# Designing an antibody Fv against an actinomycete phosphoglycerate mutase

A charged, loop-rich surface poses a chemical problem: polar groups give up water when a binder covers them, and the interface must repay that cost. This site, on a phosphoglycerate mutase from Actinomycetes, mixes many acidic side chains with arginines, histidines and some hydrophobic groups. All structures and outcomes here are model predictions, so experiments might show different effects on binding.

Target: MAFTRLHLVRHGEQDPASDHAPEGGLSPRGREQAERLGRRLSNTPFAAIHHSPLARAAQTADLVAAHLGPVPRHACDHVTDRTPVPSPARRGDYPERWLSWLDDVPRDERDEDAKALRTAVEHFGATDDQDRNELLITHNFVIGWFVRHVLDAPEWRWIGLNLDNCALTVVEWDSSRPPRLITFNESVS

Starting Fv: VH: QVQLQQSGAELVKPGASVKLSCKASGYTFTYNYMHWVKQRPGQGLEWIGEIYPSLDDTNYNQIFEGKATLTVDKSSTTAYLQLSSLTSEDSAVYYCARSELNIGAMDYWGQGTSVTVSS VL: DIVMTQSPSSLTVTAGEKVTMTCKSSQSLLSLFSKKNYLTWYQQIPGQPPKLLIYWASTRDSGVPDRFTGSGSGTDFTLTISSVQAEDLAVYYCQNSFGLPLTFGVGTKLELK

Predicted structure:
């Protein structure tokens, strides 16, 4: 009867000069957002910090980790900046008007049938015999997918869930009850 | 320093298979795409396919399906291209090249491996 | 497949001249998500592997001289060399980096008189 609580964070604001570039780091405002988040989380006993391998997520993780005790850090490619898109066989899971949007996702930014995200959800949603808090620093559509999953919403409904930079979203798995959305898009002051 | 070091030239008989290697260094191998590109003598460039090592995720140009197989060894940061059922049409220089997520451009290239299929 | 059409097939110019070559794609390479055009330009000097010049249609790769300029959007793209130098003798390829399969143009060969 233990829970797994996953603290989902969208990385801090990216430097506008390097918009969309994988090596692009945080803006001064993005660093300040990460510092505030680190203070907000300083009393939570995390088992580990996980982050997208992209520079903006890794830098957010570094700044947050400075406010936490010694906590292992892991890059996780399954939660990098890719967009869930249907394979040709699964296009029926999406309303037609959103399919034209998804067809505009460049080839290397696609997570077909959410294969990577389904693996991530299975991994992070595992429960064992002890309560566990995990921190995951990632991207907007990734967090939307996790929320869609815990609410058992239709496949496409990650569309329409928007998270602010360094805002906190908390989801929980417990073997004795349905997965829960605890907090959604909490601004950190 | 990013480097892609390819294996040496191959002289092979029709119907055989060959496995080319591309040793990567100077960057995080698992979080970048590795591409393979074919260039016949005096001709342009043909994209064979790509592999994303972290996920073992591959995409092939359909004209190379059944001909080419892309694999990686993450521990040695080496990418492989296997070509099967070789014919004279497979005689070319084969390049490996990497690309980063979002940019999608091949920014570092290996020196190329010449494959000659001779009856 | 996205077809990439380059023109002209070859250019013969005098050193110091401005050179313009074009690339047309059979489909738009503009992502409405990123607002980037996924069109890439490569230079291949004879006997060498290709070298990245321009990505996202207009962004020079690190170390590429300012005389190389990429422009265009959607389906129509241009590479301009403002003052051709001897080391610019090469074949120039454009590439679709938007959709699978990745496809190259046939190249534009640049020669000096």
């Amino acid at each position: 009867m233990a829970f797994t609580r996953l603290h989902l964070v969208r990385h801090g604001e990216q430097d506008p000069a390097s918009d969309h570039a994988p090596e692009g780091g945080l803006s001064p405002r993005g660093r300040e957002q990460a510092e505030r988040l680190g203070r907000r989380l300083s009393n939570t006993p995390f088992a580990a910090i996980h982050h997208s391998p992209l520079a903006r997520a890794a830098q957010t993780a570094d700044l947050v980790a400075a406010h936490l005790g010694p906590v292992p850090r892991h890059a996780c490619d399954h939660v990098t900046d890719r967009t869930p898109v249907p394979s040709p066989a699964r296009r029926g899971d999406y309303p037609e008007r959103w399919l034209s949007w998804l067809d505009d996702v460049p080839r290397d930014e696609r997570d077909e049938d959410a294969k990577a995200l389904r693996t991530a959800v299975e991994h992070f949603g595992a429960t064992d015999d002890q309560d566990r808090n995990e921190l995951l620093i990632t991207h907007n559509f990734v967090i939307g997918w996790f929320v869609r999953h815990v609410l058992d919403a239709p496949e496409w409904r990650w569309i329409g869930l928007n998270l602010d930079n360094c805002a906190l979203t908390v989801v929980e798995w417990d073997s004795s009850r349905p997965p829960r959305l605890i907090t959604f898009n909490e601004s950190v002051s | 320093q990013v480097q892609l070091q390819q294996s040496g030239a191959e002289l092979v008989k029709p119907g055989a298979s060959v496995k080319l290697s591309c040793k990567a260094s100077g960057y995080t191998f698992t979080y970048n795409y590795m591409h393979w590109v074919k260039q016949r003598p005096g001709q342009g460039l043909e994209w064979i396919g790509e592999i994303y090592p972290s996920l073992d995720d591959t995409n092939y140009n359909q004209i190379f399906e059944g001909k080419a197989t892309l694999t990686v060894d993450k521990s040695s940061t080496t990418a492989y291209l296997q070509l099967s059922s070789l014919t004279s049409e497979d005689s070319a220089v084969y390049y490996c090249a990497r690309s980063e997520l979002n940019i999608g451009a091949m920014d570092y290239w290996g020196q190329g491996t010449s494959v000659t299929v001779s009856s | 497949d996205i077809v990439m059409t380059q023109s002209p097939s070859s250019l013969t110019v005098t050193a110091g001249e401005k050179v313009t070559m074009t690339c047309k794609s059979s489909q738009s390479l503009l992502s409405l998500f990123s607002k980037k055009n996924y069109l890439t330009w490569y230079q291949q000097i004879p006997g060498q592997p290709p070298k990245l010049l321009i990505y996202w249609a207009s962004t020079r790769d690190s170390g590429v001289p300012d005389r190389f300029t990429g422009s265009g959007s959607g389906t129509d793209f241009t590479l301009t060399i403002s003052s051709v130098q001897a080391e610019d003798l090469a074949v120039y390829y454009c590439q679709n980096s938007f959709g699978l399969p990745l496809t190259f143009g046939v190249g534009t060969k640049l020669e000096l008189k």

Numbering is sequential along each chain. Antibody residues carry the label VH or VL, and unlabelled residues belong to the target. Each trial makes substitutions in the template, the best design so far.

Trial 1. VH Y31F is predicted to be very damaging. In CDR-H1, the tyrosine rests against P53, A75 and D77, whereas the phenylalanine variant has no reliable modelled pose. Only a hydroxyl is removed, and it has no evident hydrogen bond to the target, so the contacts leave the result unexplained. The template is unchanged.

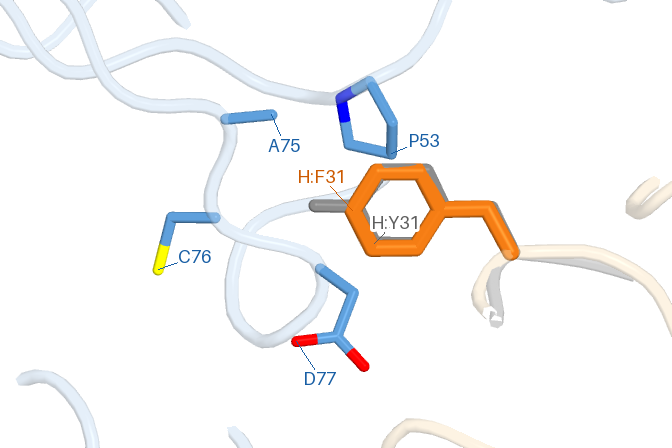
VH Y31F is shown near P53, A75, C76 and D77, with the old side chain gray, the new one orange and target residues blue. These views use one predicted model apiece and draw its polar contacts as dashes; only those that persist from model to model count as bonds in the text.

Trial 2. Together, VL S34R and VL L100D are predicted to be helpful. The CDR-L1 serine merely touches H20, while the arginine hydrogen-bonds to it, lies against P106 and forms salt bridges with D81 and E109. In CDR-L3, the aspartate keeps the leucine's contact with R107 and adds a salt bridge. Matching charges at both places probably outweighs the hydrogen bonds to H20 lost by VH N102 and VL Y38. Both substitutions enter the template.

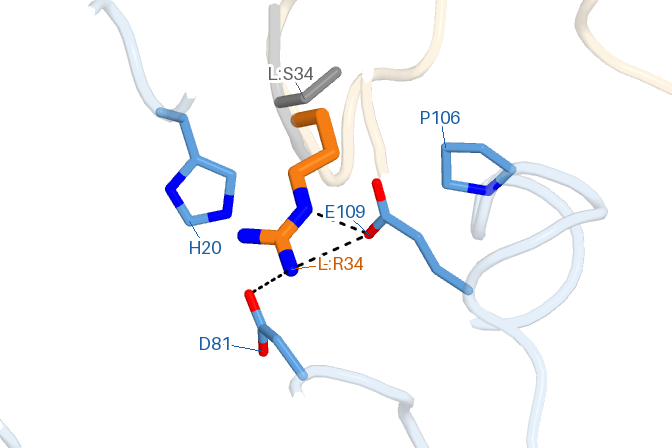
VL S34R is shown with H20, D81, P106 and E109.

Trial 3. Combining VH N102F with VL R34S is predicted to be severely harmful. In CDR-H3, the phenylalanine gives up the asparagine's hydrogen bond to E109 and sits against P22, L54, D81, D108 and E109. The serine hydrogen-bonds to E109 but loses the arginine's salt bridges, and VH Y33 loses its contacts too. Covering carboxylates with a nonpolar ring while removing their positive partner is a plausible cause. Neither substitution is kept.

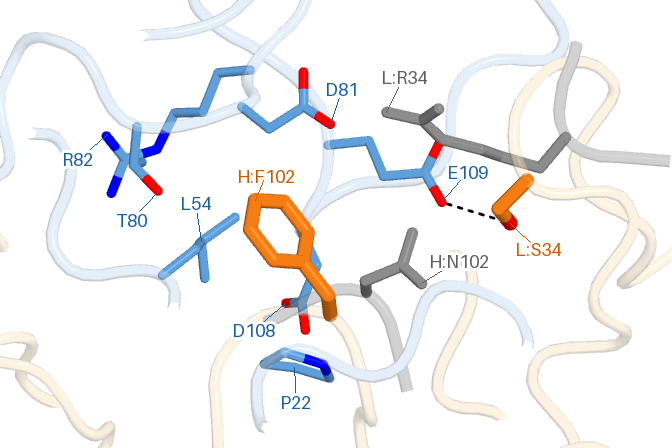
VH N102F and VL R34S are shown with P22, L54, T80, D81, R82, D108 and E109.

Trial 4. VL W56F with VL G99N is predicted to be harmless, though no improvement. The CDR-L2 tryptophan touches A21, which the smaller phenylalanine no longer steadily reaches. In CDR-L3, the glycine only grazes R107, while the asparagine hydrogen-bonds to R110. These changes may be minor or may cancel, and the template stays.

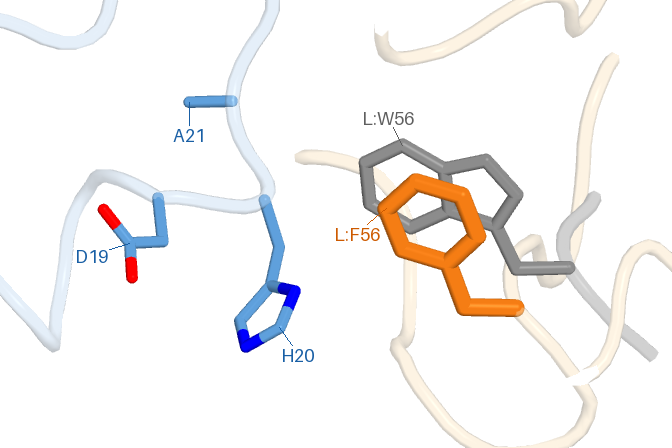
VL W56F is shown beside D19, H20 and A21.

Trial 5. The pair VL S31I and VL D100Y is predicted to be highly damaging. In the template, the CDR-L1 serine hydrogen-bonds to the backbone of D104 and the aspartate pairs with R107. Isoleucine cannot make that side-chain bond, and tyrosine lacks the charge. With no dependable pose for the variant, either loss remains only a possible cause. Both substitutions are discarded.

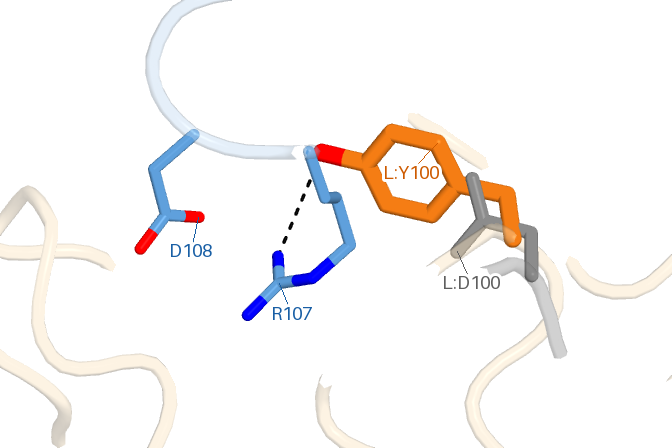
VL D100Y is shown near R107 and D108.

Trial 6. On its own, VH E100Q is predicted to be advantageous. The CDR-H3 glutamate lies against P22 and close to the negative charge of E23. Glutamine has nearly the same shape, keeps the P22 contact and hydrogen-bonds to E23. The benefit most likely comes from turning a repulsion into an attraction, and the substitution joins the template.

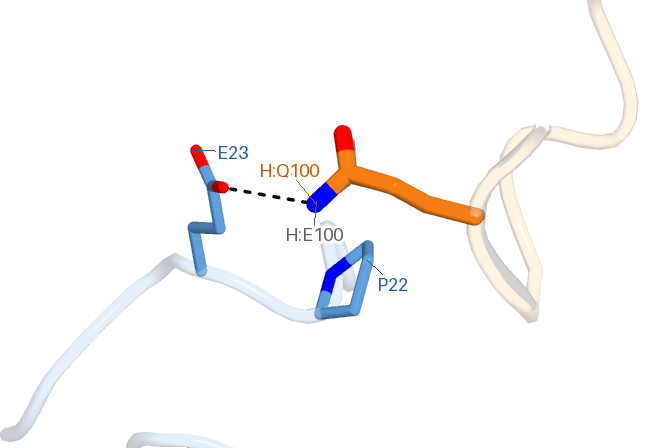
VH E100Q is shown with P22 and E23.

Trial 7. VH S54F is predicted to be very harmful. The CDR-H2 serine hydrogen-bonds to D77, whereas the phenylalanine can only lean on D77 and H78. VH L55 also loses H78, and VH Y33 loses its bond to R82. A bulky ring apparently makes a poor replacement for a small donor beside this carboxylate, so serine stays.

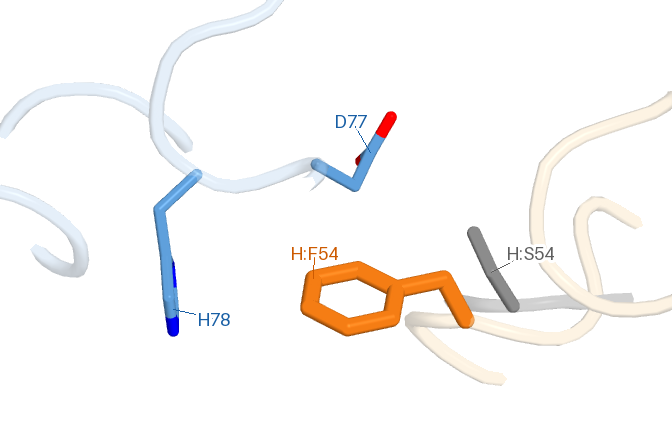
VH S54F is shown with D77 and H78.

Trial 8. Introducing VH Y33N and VL L102R is predicted to be strongly damaging. The CDR-H1 tyrosine hydrogen-bonds to R82 and the backbone of D108, while the shorter asparagine scarcely reaches D108. In CDR-L3, the leucine lies against R107, but the arginine loses that contact, and the salt bridge from VH E50 to R107 disappears. Lost reach and an unwelcome positive charge may both contribute. The template is retained.

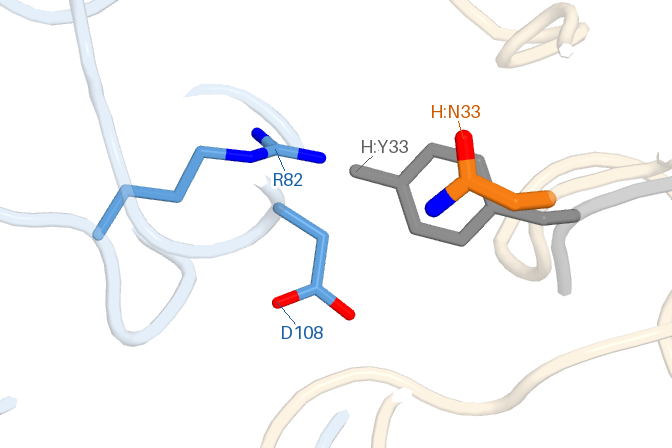
VH Y33N is shown near R82 and D108.

Trial 9. VH Y31I together with VH Y33E is predicted to be markedly harmful. The isoleucine keeps the tyrosine's contacts with P53 and D77 but not A75. The glutamate forms a salt bridge with R82 but gives up D108, and VH Y52 comes away from D77. The new charge pair seems unable to replace the broader fit of the tyrosines, and neither substitution is adopted.

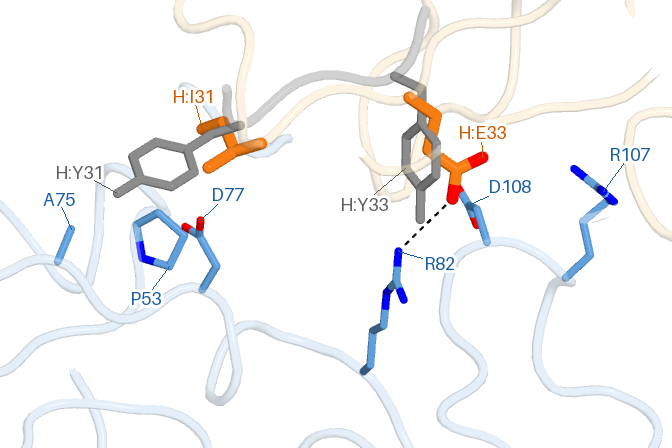
VH Y31I and VH Y33E are shown with P53, A75, D77, R82, R107 and D108.

Trial 10. For VH Y31K with VH G104R, the effect is predicted to be very damaging. The lysine keeps P53 and pairs with E23, leaving A75 and D77 behind. In CDR-H3, the glycine hardly meets D108, whereas the arginine presses against both D108 and R107, and VH E50 loses its salt bridge. Crowding R107 with a like charge could be responsible, as could removing the tyrosine. The template stands.

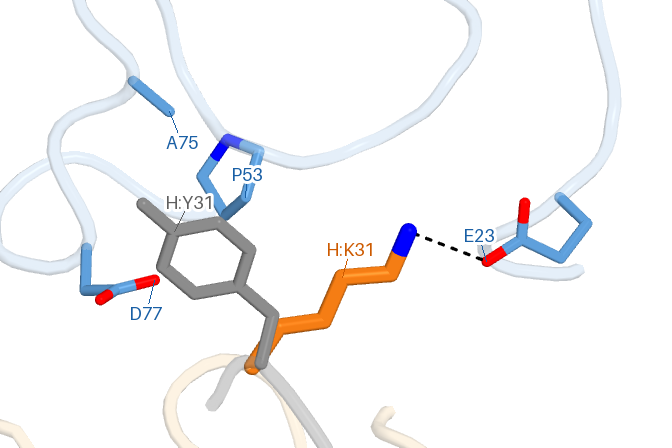
VH Y31K is shown with E23, P53, A75 and D77.

Trial 11. VL F33M is predicted to be tolerated, with no clear gain. The CDR-L1 phenylalanine nestles among T83, W101, D104, V105 and F141. Methionine loses T83 but keeps W101, V105 and F141, and its backbone hydrogen-bonds to D104. This patch appears to accept a flexible hydrophobic chain as readily as a ring. Phenylalanine remains in the template.

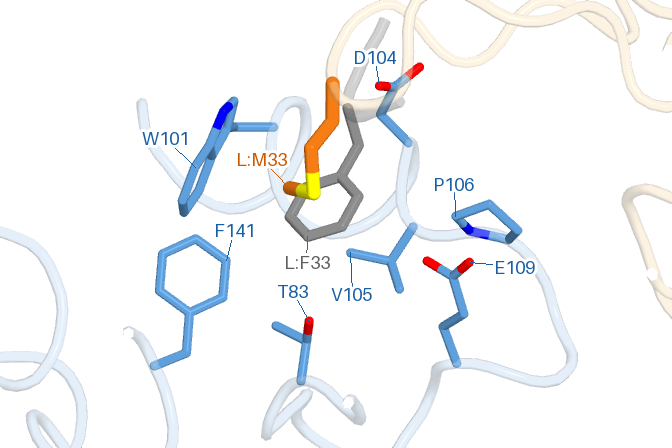
VL F33M is shown with T83, W101, D104, V105, P106, E109 and F141.

Trial 12. VH L55Q is predicted to be harmless but brings no advantage. In CDR-H2, the leucine's contact with H78 gives way to a hydrogen bond between the glutamine and D77. The two interactions seem to be of similar worth, and leucine is kept.

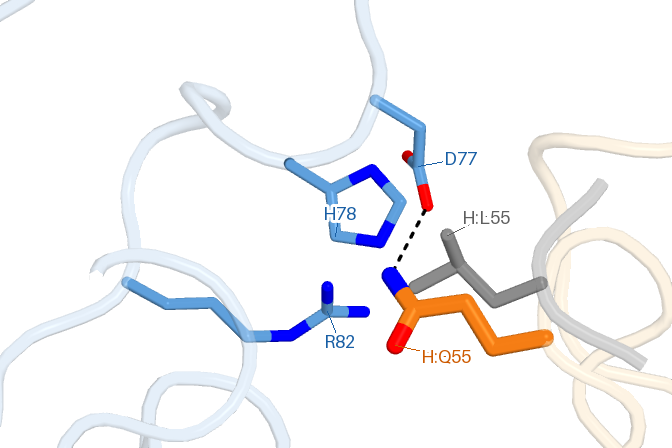
VH L55Q is shown near D77, H78 and R82.

Trial 13. As a pair, VL L32R and VL G99K are predicted to be helpful. The CDR-L1 leucine bonds to D104 through its backbone, and the arginine preserves that bond while adding close contact and a salt bridge. The lysine, much like the glycine, only brushes the target, at D103 and R107. The salt bridge is the likelier source of the gain, although neither substitution is tested alone. Both pass into the template.

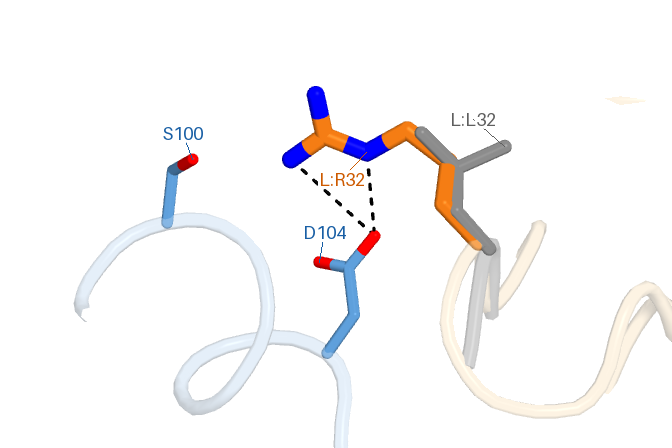
VL L32R is shown with S100 and D104.

Trial 14. VH L101S with VH N102Q is predicted to be tolerated, leaving binding about the same. In CDR-H3, the serine trades the leucine's contacts with L54, T80, D108 and E109 for a hydrogen bond to the D108 backbone. The glutamine hydrogen-bonds to H20 and D81, where the asparagine bonds to E109. These new bonds may offset the lost packing and the loss of the VH Y33 hydrogen bonds. The template does not change.

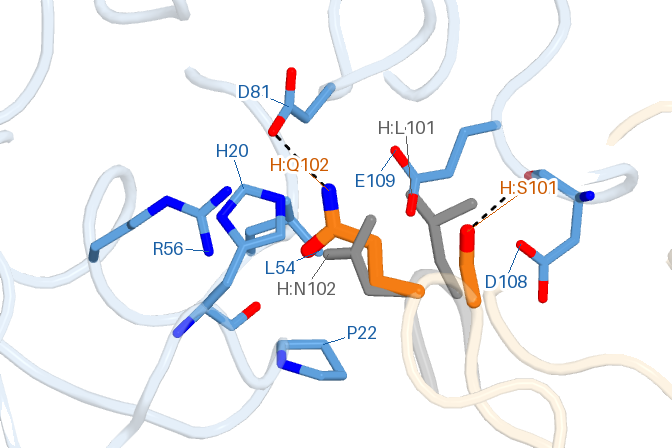
VH N102Q and VH L101S are shown with H20, P22, L54, R56, D81, D108 and E109.

The best design carries VH E100Q and VL L32R, S34R, G99K and L100D. It has a confidently modelled interface and is predicted to bind far better than the starting Fv.

Final Fv: VH: QVQLQQSGAELVKPGASVKLSCKASGYTFTYNYMHWVKQRPGQGLEWIGEIYPSLDDTNYNQIFEGKATLTVDKSSTTAYLQLSSLTSEDSAVYYCARSQLNIGAMDYWGQGTSVTVSS VL: DIVMTQSPSSLTVTAGEKVTMTCKSSQSLLSRFRKKNYLTWYQQIPGQPPKLLIYWASTRDSGVPDRFTGSGSGTDFTLTISSVQAEDLAVYYCQNSFKDPLTFGVGTKLELK

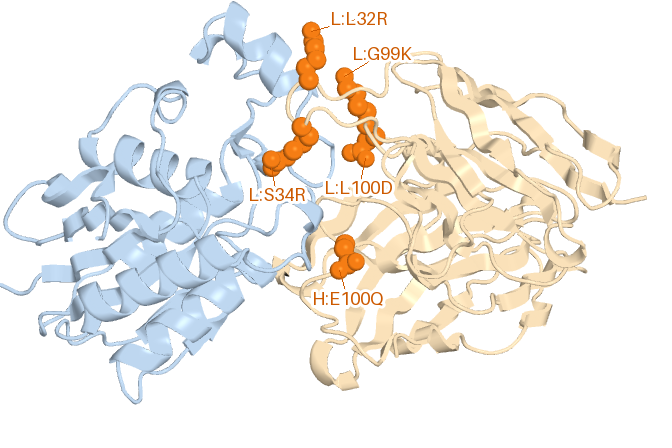
The final complex is shown with the target pale blue, the binder pale orange and side chains that differ from the start as orange spheres.

For this target, the predictions favor charges matched to their immediate neighbors. Arginines at VL 32 and VL 34 meet D104 and the D81/E109 pair, while acids at VH 50 and VL 100 meet R107. The VL gains come from paired substitutions, so their individual shares are uncertain. Beside E23, a neutral amide at VH 100 is preferred to an acid.

The predictions also favor keeping tyrosines at VH 31 and VH 33, small hydroxyl side chains at VH 54 and VL 31, and an amide at VH 102. VL 33 suits a hydrophobic side chain against W101, V105 and F141, and VH 55 accepts leucine or glutamine. The changes to avoid are bulky nonpolar groups in place of these hydrogen-bond donors and added positive charge near R107 at VH 104 or VL 102. A new salt bridge offers no assurance of better predicted binding when the surrounding fit is lost.